# Fitting a helical minibinder to a Tle cognate immunity protein

The chemical problem at this site is how to cover a β-sheet that mixes greasy, polar and charged side chains. Leucine, valine, methionine and tyrosine lie among serines, while the margins carry both acids and bases. A binder has to bury the hydrocarbon without leaving the polar groups short of partners. The target is a Tle cognate immunity protein 4 C-terminal domain-containing protein from Pseudomonadota, and the sequence used may be a single domain of it.

Target sequence: MLNDAFLCLLATLDFPDKYWALCDRFPLVPGSSFAASKKEILAAFEAAGTSIRYDSRDRSFEIESEKIGAIEWKALLVKQRGGLELMISGLGPEGYIGSNFAVLAYEGKRKEDPGFVRSPFSGPPPYPRPSASNPVQLAALVQEFVGLVREIKAALRKCAEAV

Starting binder, 63 residues: MTEEELLKEFKSFLEKVKKNKAGTPIQRFQKRNEFIVQAQDNGFSLEFIKKLMDMYEEAKKER

A model of the two together, with the target as the first chain:
Amino acid sequence: MLNDAFLCLLATLDFPDKYWALCDRFPLVPGSSFAASKKEILAAFEAAGTSIRYDSRDRSFEIESEKIGAIEWKALLVKQRGGLELMISGLGPEGYIGSNFAVLAYEGKRKEDPGFVRSPFSGPPPYPRPSASNPVQLAALVQEFVGLVREIKAALRKCAEAV
Amino acid sequence: MTEEELLKEFKSFLEKVKKNKAGTPIQRFQKRNEFIVQAQDNGFSLEFIKKLMDMYEEAKKER
Repeated sequence: MLNDAFLCLLATLDFPDKYWALCDRFPLVPGSSFAASKKEILAAFEAAGTSIRYDSRDRSFEIESEKIGAIEWKALLVKQRGGLELMISGLGPEGYIGSNFAVLAYEGKRKEDPGFVRSPFSGPPPYPRPSASNPVQLAALVQEFVGLVREIKAALRKCAEAV
Repeated sequence: MTEEELLKEFKSFLEKVKKNKAGTPIQRFQKRNEFIVQAQDNGFSLEFIKKLMDMYEEAKKER
């Protein structure tokens, strides 16, 4: 079960609605021939001020890890089914926090609305994963990803300071 | 379930990771998280959970 306090934190940041809205603004376009290259993804994150490297064995992009108070924070990006998905991993004194953004958005939304049924694992497609159809959209999408990650980190730092 | 039982299953999963037979990056990450949550639900220590996370990272490098 995902950490309840972390899901509540995400709800206070409006993360679920922000992530669903992000997916709606960056939909997979059927028939699009654009597929962001490794080099383009790395450059977009660097332009957004985020250290990132590609792990060819894992086929994922590792975003620079960080210590946030006592939490050891890590994020990964993957290319999946024409889209991009962020995953986070954190271990702190109160336990594990992390999952894919789609799962965090779903479970976080259900904290506010138990009747919410747009599950990433069941129900009607599409799976909530944003996509870029050109380099301009890629740059904008990456900026949005970095913004969401930084917002979560800032909230975690604030919680650590308020103790 | 005991730590030894969980470790046995986790090591079996890690062998698939090393052989590139554990699915897509998302599927591997999700499966790893299932083991972590299971360890947490069984009340195993943060040190044990950290060990699982470190073992997974090492398995990725051995591919």

All the structures and binding effects described here come from a prediction model, and none from a laboratory test.

The binder meets the sheet mainly with its second and third helices. Each design makes one mutation in the parent, meaning the best design so far.

## L46V

Binder L46, in helix 3, rests against P93 in a target loop. With valine in its place, computed binding is essentially unchanged. The shorter side chain still reaches P93 and also touches target L91, so either hydrophobic residue seems adequate here. The parent keeps its leucine.

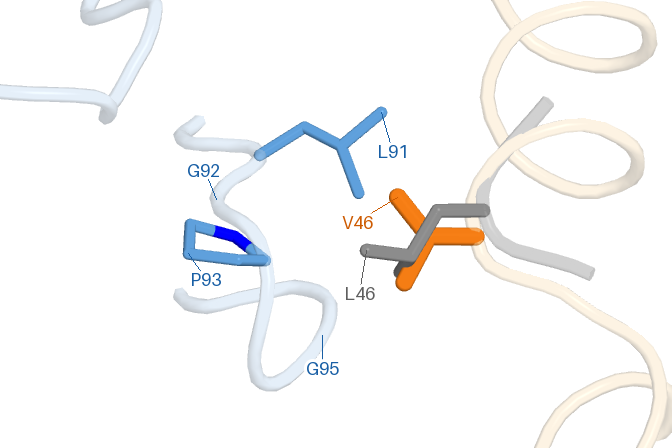
L46V beside target L91, G92, P93 and G95, with the old side chain in gray, the new one in orange and target residues in blue. Here and below, any dashes link polar atoms that lie close in one sampled model; the discussion ignores those that don't recur across predictions.

## N20R

Binder N20 sits in a loop ahead of helix 2 and only grazes target R59. The arginine design is predicted to bind more tightly and becomes the parent. R20 itself makes no lasting contact with the target, although binder F29 now reaches target L76. A small shift in how the helix sits could be responsible, but the contacts do not really explain the gain.

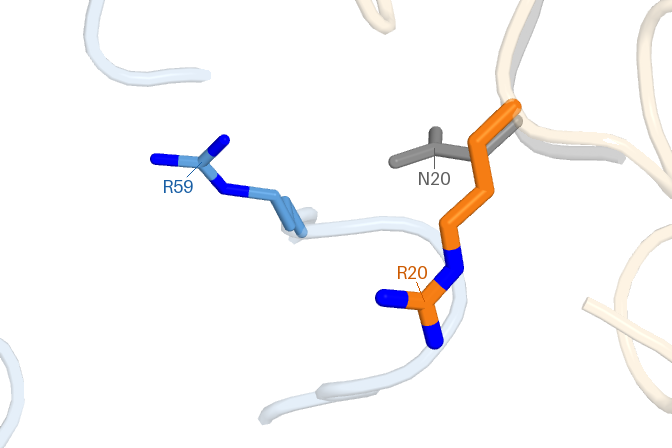
N20R, shown with target R59.

## E57P

Binder E57, in helix 3, forms a salt bridge with target K74. Putting proline here is expected to hurt, and the mutation is dropped. The salt bridge disappears, and while P57 makes a backbone hydrogen bond to target R57, binder R63 loses its own backbone bond to that residue. Proline lacks an amide hydrogen and tends to distort helices, so the cost may come from the backbone as well as the missing charge.

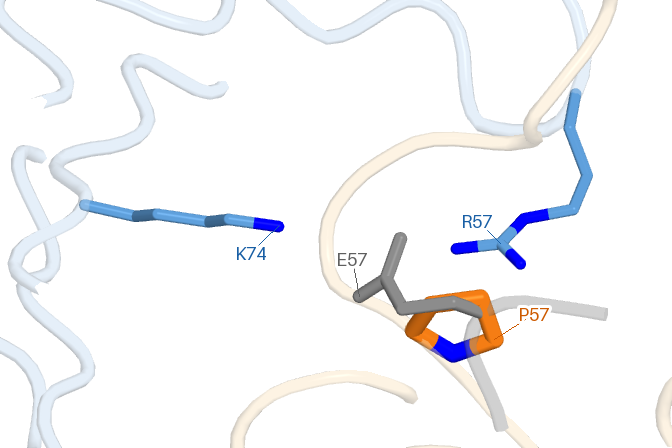
E57P, shown with target R57 and K74.

## R28H

Binder R28, in helix 2, holds target D58 in two ways, through a salt bridge and a hydrogen bond to its backbone. With histidine, predicted binding is far weaker, so the arginine stays.

H28 has no stable partner on the target. Binder P25 also comes away from target R59 and V78, and F29 from target L76. New contacts from binder I26 to target M87 and from binder R63 to D58 do not make up for this. Histidine is shorter and mostly neutral, and probably cannot replace a link that positions this end of the helix.

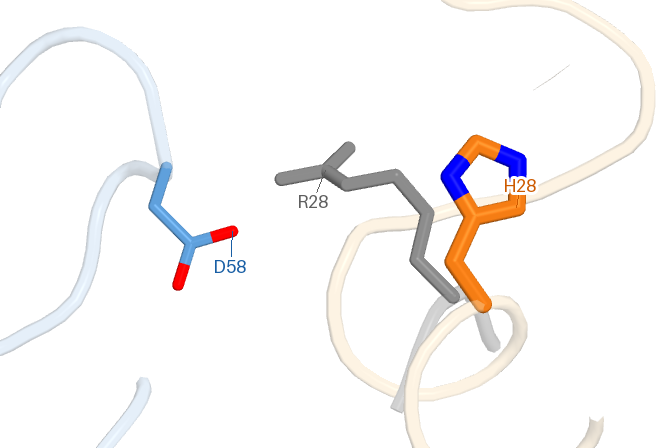
R28H, shown with target D58.

## V37Y

Binder V37, farther along helix 2, touches only target M1. Tyrosine at this position is predicted to boost binding, and the mutation joins N20R in the parent. Y37 lies against target M1, L2 and Y96 and forms a hydrogen bond to the backbone of G98. The likely advantage is that the ring covers surface that valine cannot reach, while the hydroxyl finds a polar partner on the strand.

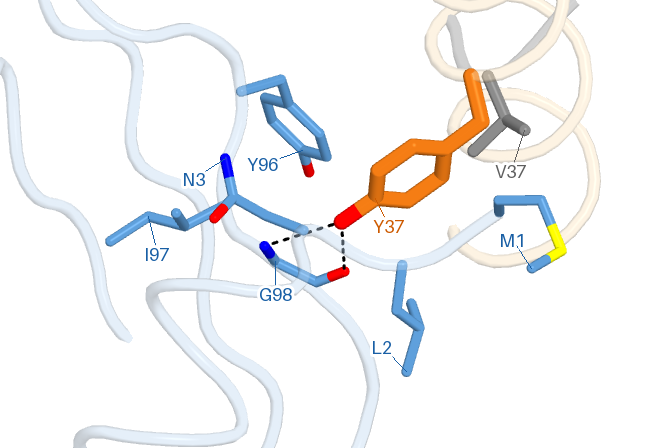
V37Y among target M1, L2, N3, Y96, I97 and G98.

## K61E

Binder K61, at the end of helix 3, uses its backbone to hydrogen-bond to target R57. Reversing the charge leaves computed binding about where it was, and the parent stands. E61 makes the same backbone bond, which presumably explains the indifference to the side chain. Binder R63 loses its backbone bond to R57 here too, suggesting that this loss was not the main trouble with E57P.

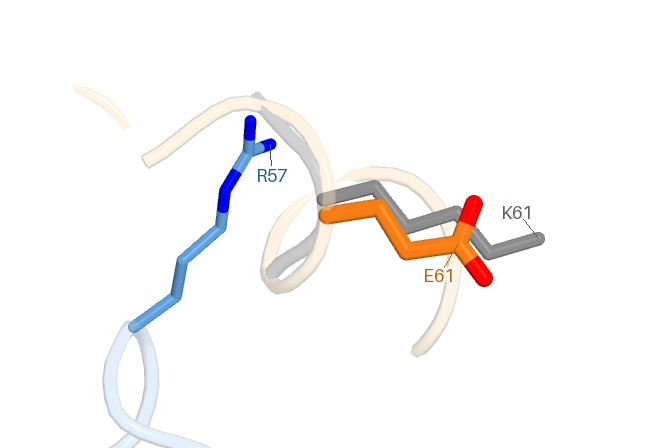
K61E, shown with target R57.

## I36Y

Binder I36, in helix 2, leans against target Y96. Tyrosine is expected neither to help nor to hurt, and is not kept. Y36 maintains the contact with Y96, while binder R32 loses its hydrogen bond to that residue and F29 trades target S89 for I88. The larger ring seems to be accommodated by rearranging its neighbours, with no net benefit.

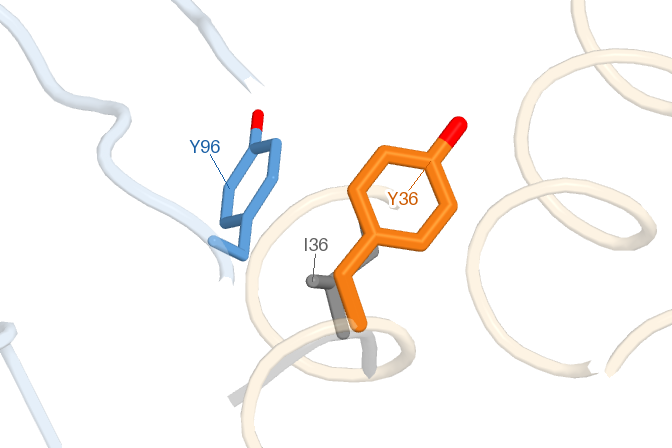
I36Y, shown with target Y96.

## R32E

Binder R32, in the middle of helix 2, hydrogen-bonds to target S89 and Y96. The glutamate design is predicted to bind about as well as the parent, which is retained. Yet E32 has no consistent contact with the target, F29 lets go of target L76 and S89, and a salt bridge between binder K50 and target E72 is lost. The contacts do not explain why this costs so little, but they warn against treating every modelled hydrogen bond as essential.

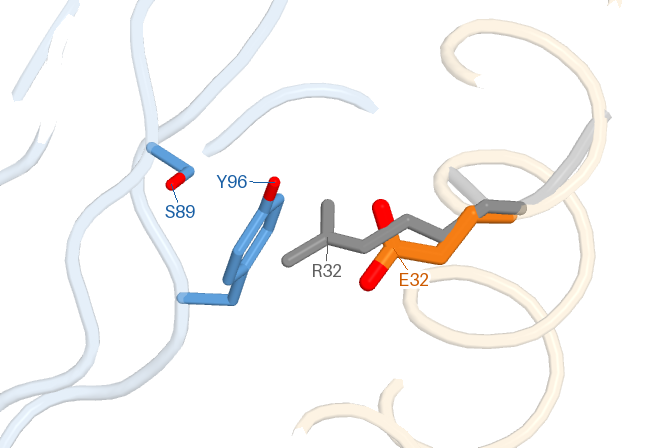
R32E, shown with target S89 and Y96.

## I26T

Binder I26, near the start of helix 2, fits against target V78, Q80 and E85. Threonine makes no appreciable difference to predicted binding, so isoleucine remains. T26 gives up V78, stays against E85 and forms a hydrogen bond to Q80. On this partly polar patch, the new bond may offset the lost hydrophobic contact.

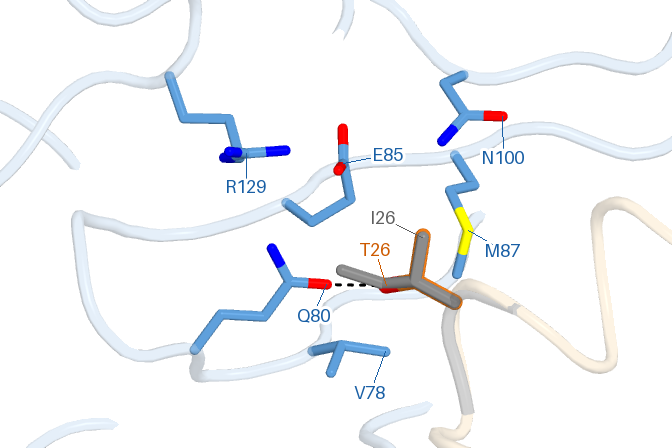
I26T, shown with target V78, Q80, E85, M87, N100 and R129.

## T24H

Binder T24, in the loop just before helix 2, brushes target Q80. With histidine, computed binding holds level, and the parent is unchanged. H24 does make more of an interface, lying against target V78 and Q80 and hydrogen-bonding to both Q80 and the backbone of K79. At the rim of the site, such bonds may do little more than replace those to water.

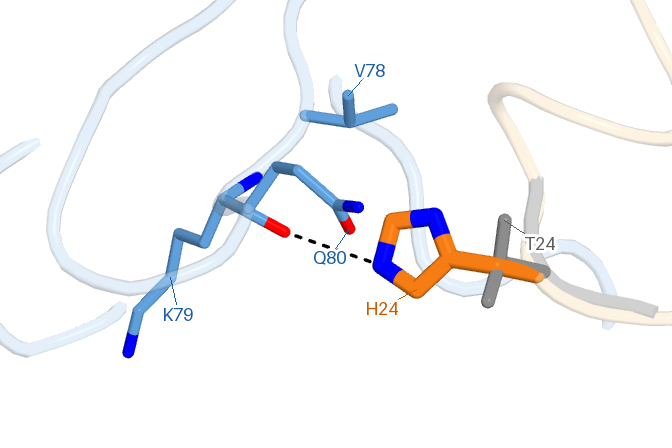
T24H, shown with target V78, K79 and Q80.

## R28A

Alanine removes the side chain with which binder R28 grips the carboxylate and backbone of target D58. This is predicted to diminish binding, though less severely than histidine, and it is not carried forward.

A28 makes no dependable contact. Once again P25 separates from target R59 and V78 and F29 from L76, while binder R63 pairs with D58. Two very different replacements give the same losses, which supports the idea that R28 anchors its neighbours. The contacts do not show why histidine costs more.

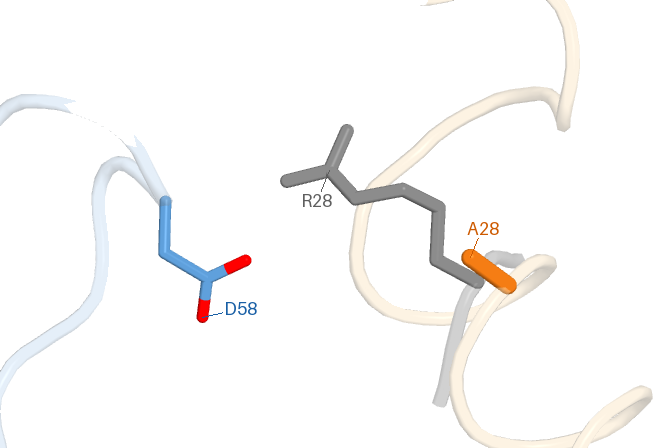
R28A, shown with target D58.

## I36V

Valine shortens binder I36, which lies against target Y96, by one carbon. Predicted binding is much the same, and the parent keeps isoleucine. V36 still meets Y96, so the extra carbon appears to be dispensable.

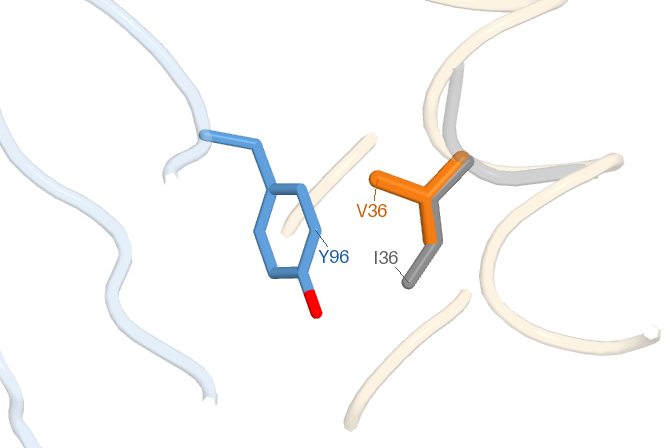
I36V, shown with target Y96.

## N33M

Binder N33, in helix 2, both contacts target Y96 and hydrogen-bonds to it. With methionine, computed binding goes down, and the mutation is discarded.

M33 preserves the contact but not the hydrogen bond. Binder R32 leaves target S89 and Y96 for a salt bridge with D58, binder Y56 also engages D58, and F29 loses S89. Since R32E gave up the same R32 bonds and F29 contact without a clear cost, the likelier cause is at position 33 itself. A compact amide that can bond to Y96 seems to suit this spot better than a longer, nonpolar chain.

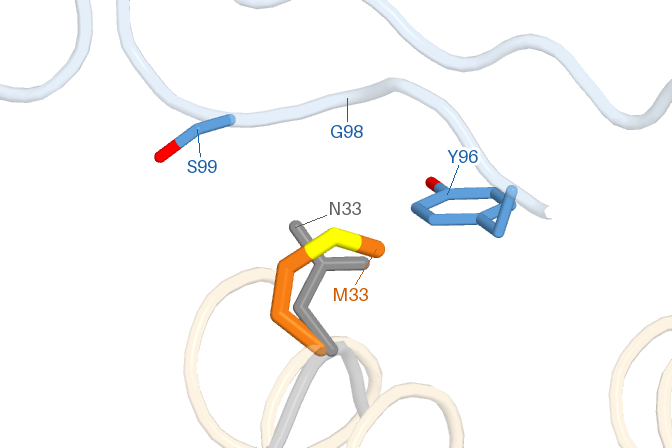
N33M, shown with target Y96, G98 and S99.

## I36T

Threonine retains the β-branching of binder I36 but brings a hydroxyl to its contact with target Y96. The design is predicted to bind more weakly and does not replace the parent. T36 hardly reaches Y96. Valine is nearly the same size and was tolerated, so polarity is the more plausible explanation. Isoleucine, valine and tyrosine all offer Y96 a nonpolar surface, and threonine apparently offers too little.

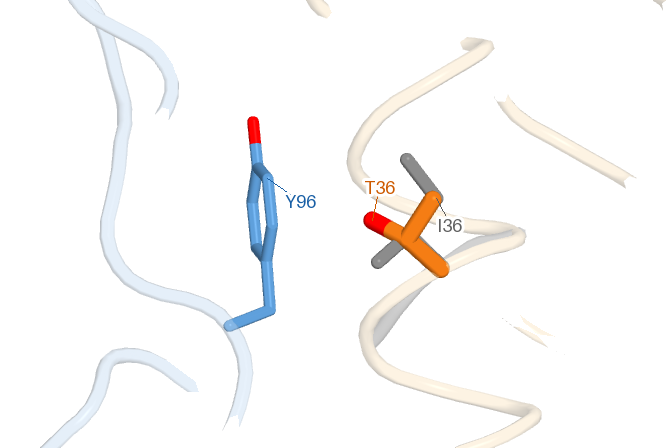
I36T, shown with target Y96.

## T24S

Serine takes a methyl group from binder T24, which is only in glancing contact with target Q80. Computed binding scarcely moves, and threonine stays. S24 is just as loosely associated with Q80. Together with the histidine result, this suggests that the position contributes little.

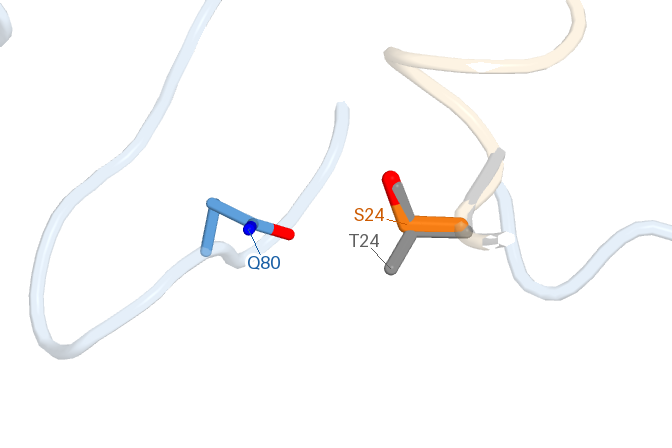
T24S, shown with target Q80.

## R32K

Lysine keeps the positive charge of binder R32 but lacks the guanidinium group that links target S89 and Y96. Predicted binding is comparable to that of the parent, which stands. K32 bonds to Y96 alone, F29 loses its contact with S89, and binder Y37 gains one with target G98. As with glutamate, the exact hydrogen bonding at this position appears to matter little.

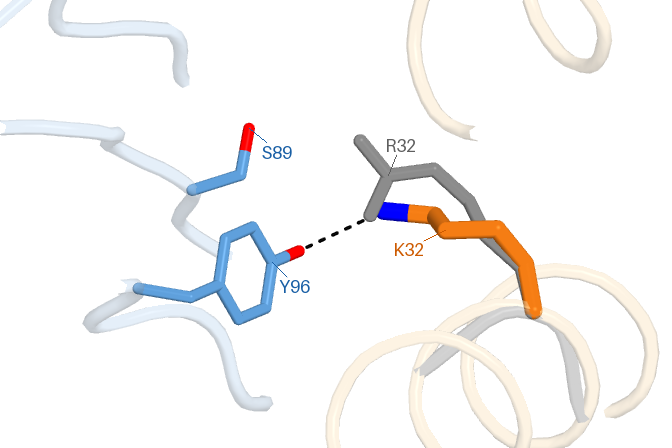
R32K, shown with target S89 and Y96.

## D41W

Binder D41, toward the end of helix 2, hydrogen-bonds to the backbone of target M1. Tryptophan has no clear effect on predicted binding and is not adopted. W41 rests against M1 and gives up the hydrogen bond. This looks like an even exchange of polar for nonpolar contact at the target's N-terminus.

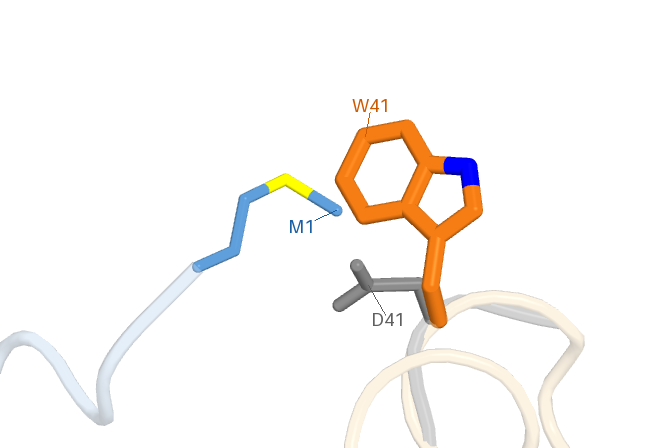
D41W, shown with target M1.

## N20R+V37Y

The best design overall carries N20R+V37Y. It is predicted to bind far more tightly than the starting binder, and its interface is modelled with confidence. Each mutation improved computed binding when it was introduced, although only V37Y has a ready structural explanation.

Final binder: MTEEELLKEFKSFLEKVKKRKAGTPIQRFQKRNEFIYQAQDNGFSLEFIKKLMDMYEEAKKER

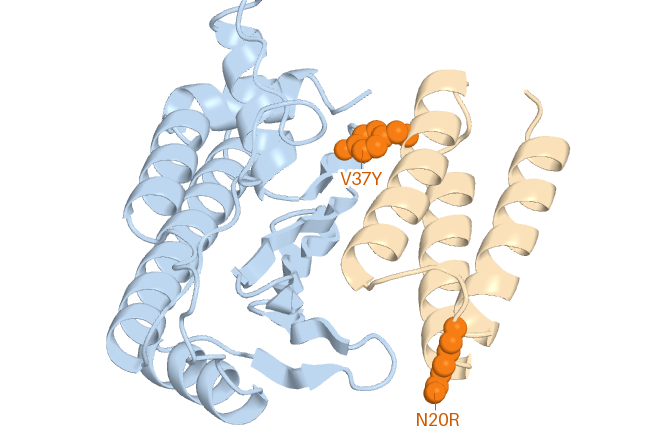
The complete N20R+V37Y complex, with the target in pale blue, the binder in pale orange and the side chains that differ from the start as orange spheres.

## What this target wants from a binder

The predictions favor a helix secured at two places, target D58 and target Y96. At D58 they call for arginine at binder position 28, long enough to reach the backbone and charged to pair with the carboxylate. Around Y96 they favor a hydrogen-bonding asparagine at 33, a side chain with nonpolar surface at 36, and tyrosine at 37, which extends the interface to target M1, L2 and G98. Arginine at 20 is also preferred, for reasons that remain unclear.

On helix 3, glutamate at 57 pairs with target K74 and is favored over proline. Binder F29 covers target L76, M87, S89 and S99, while binder I49 and M53 cover L91. These three residues were never mutated, so their importance is inferred from the structure alone.

Binder positions 24, 26, 32, 41, 46 and 61 tolerate the replacements tried, and extra contacts there bring no predicted gain. The changes to avoid, on these predictions, are histidine or alanine at 28, methionine at 33, a small polar residue such as threonine at 36, and proline at 57.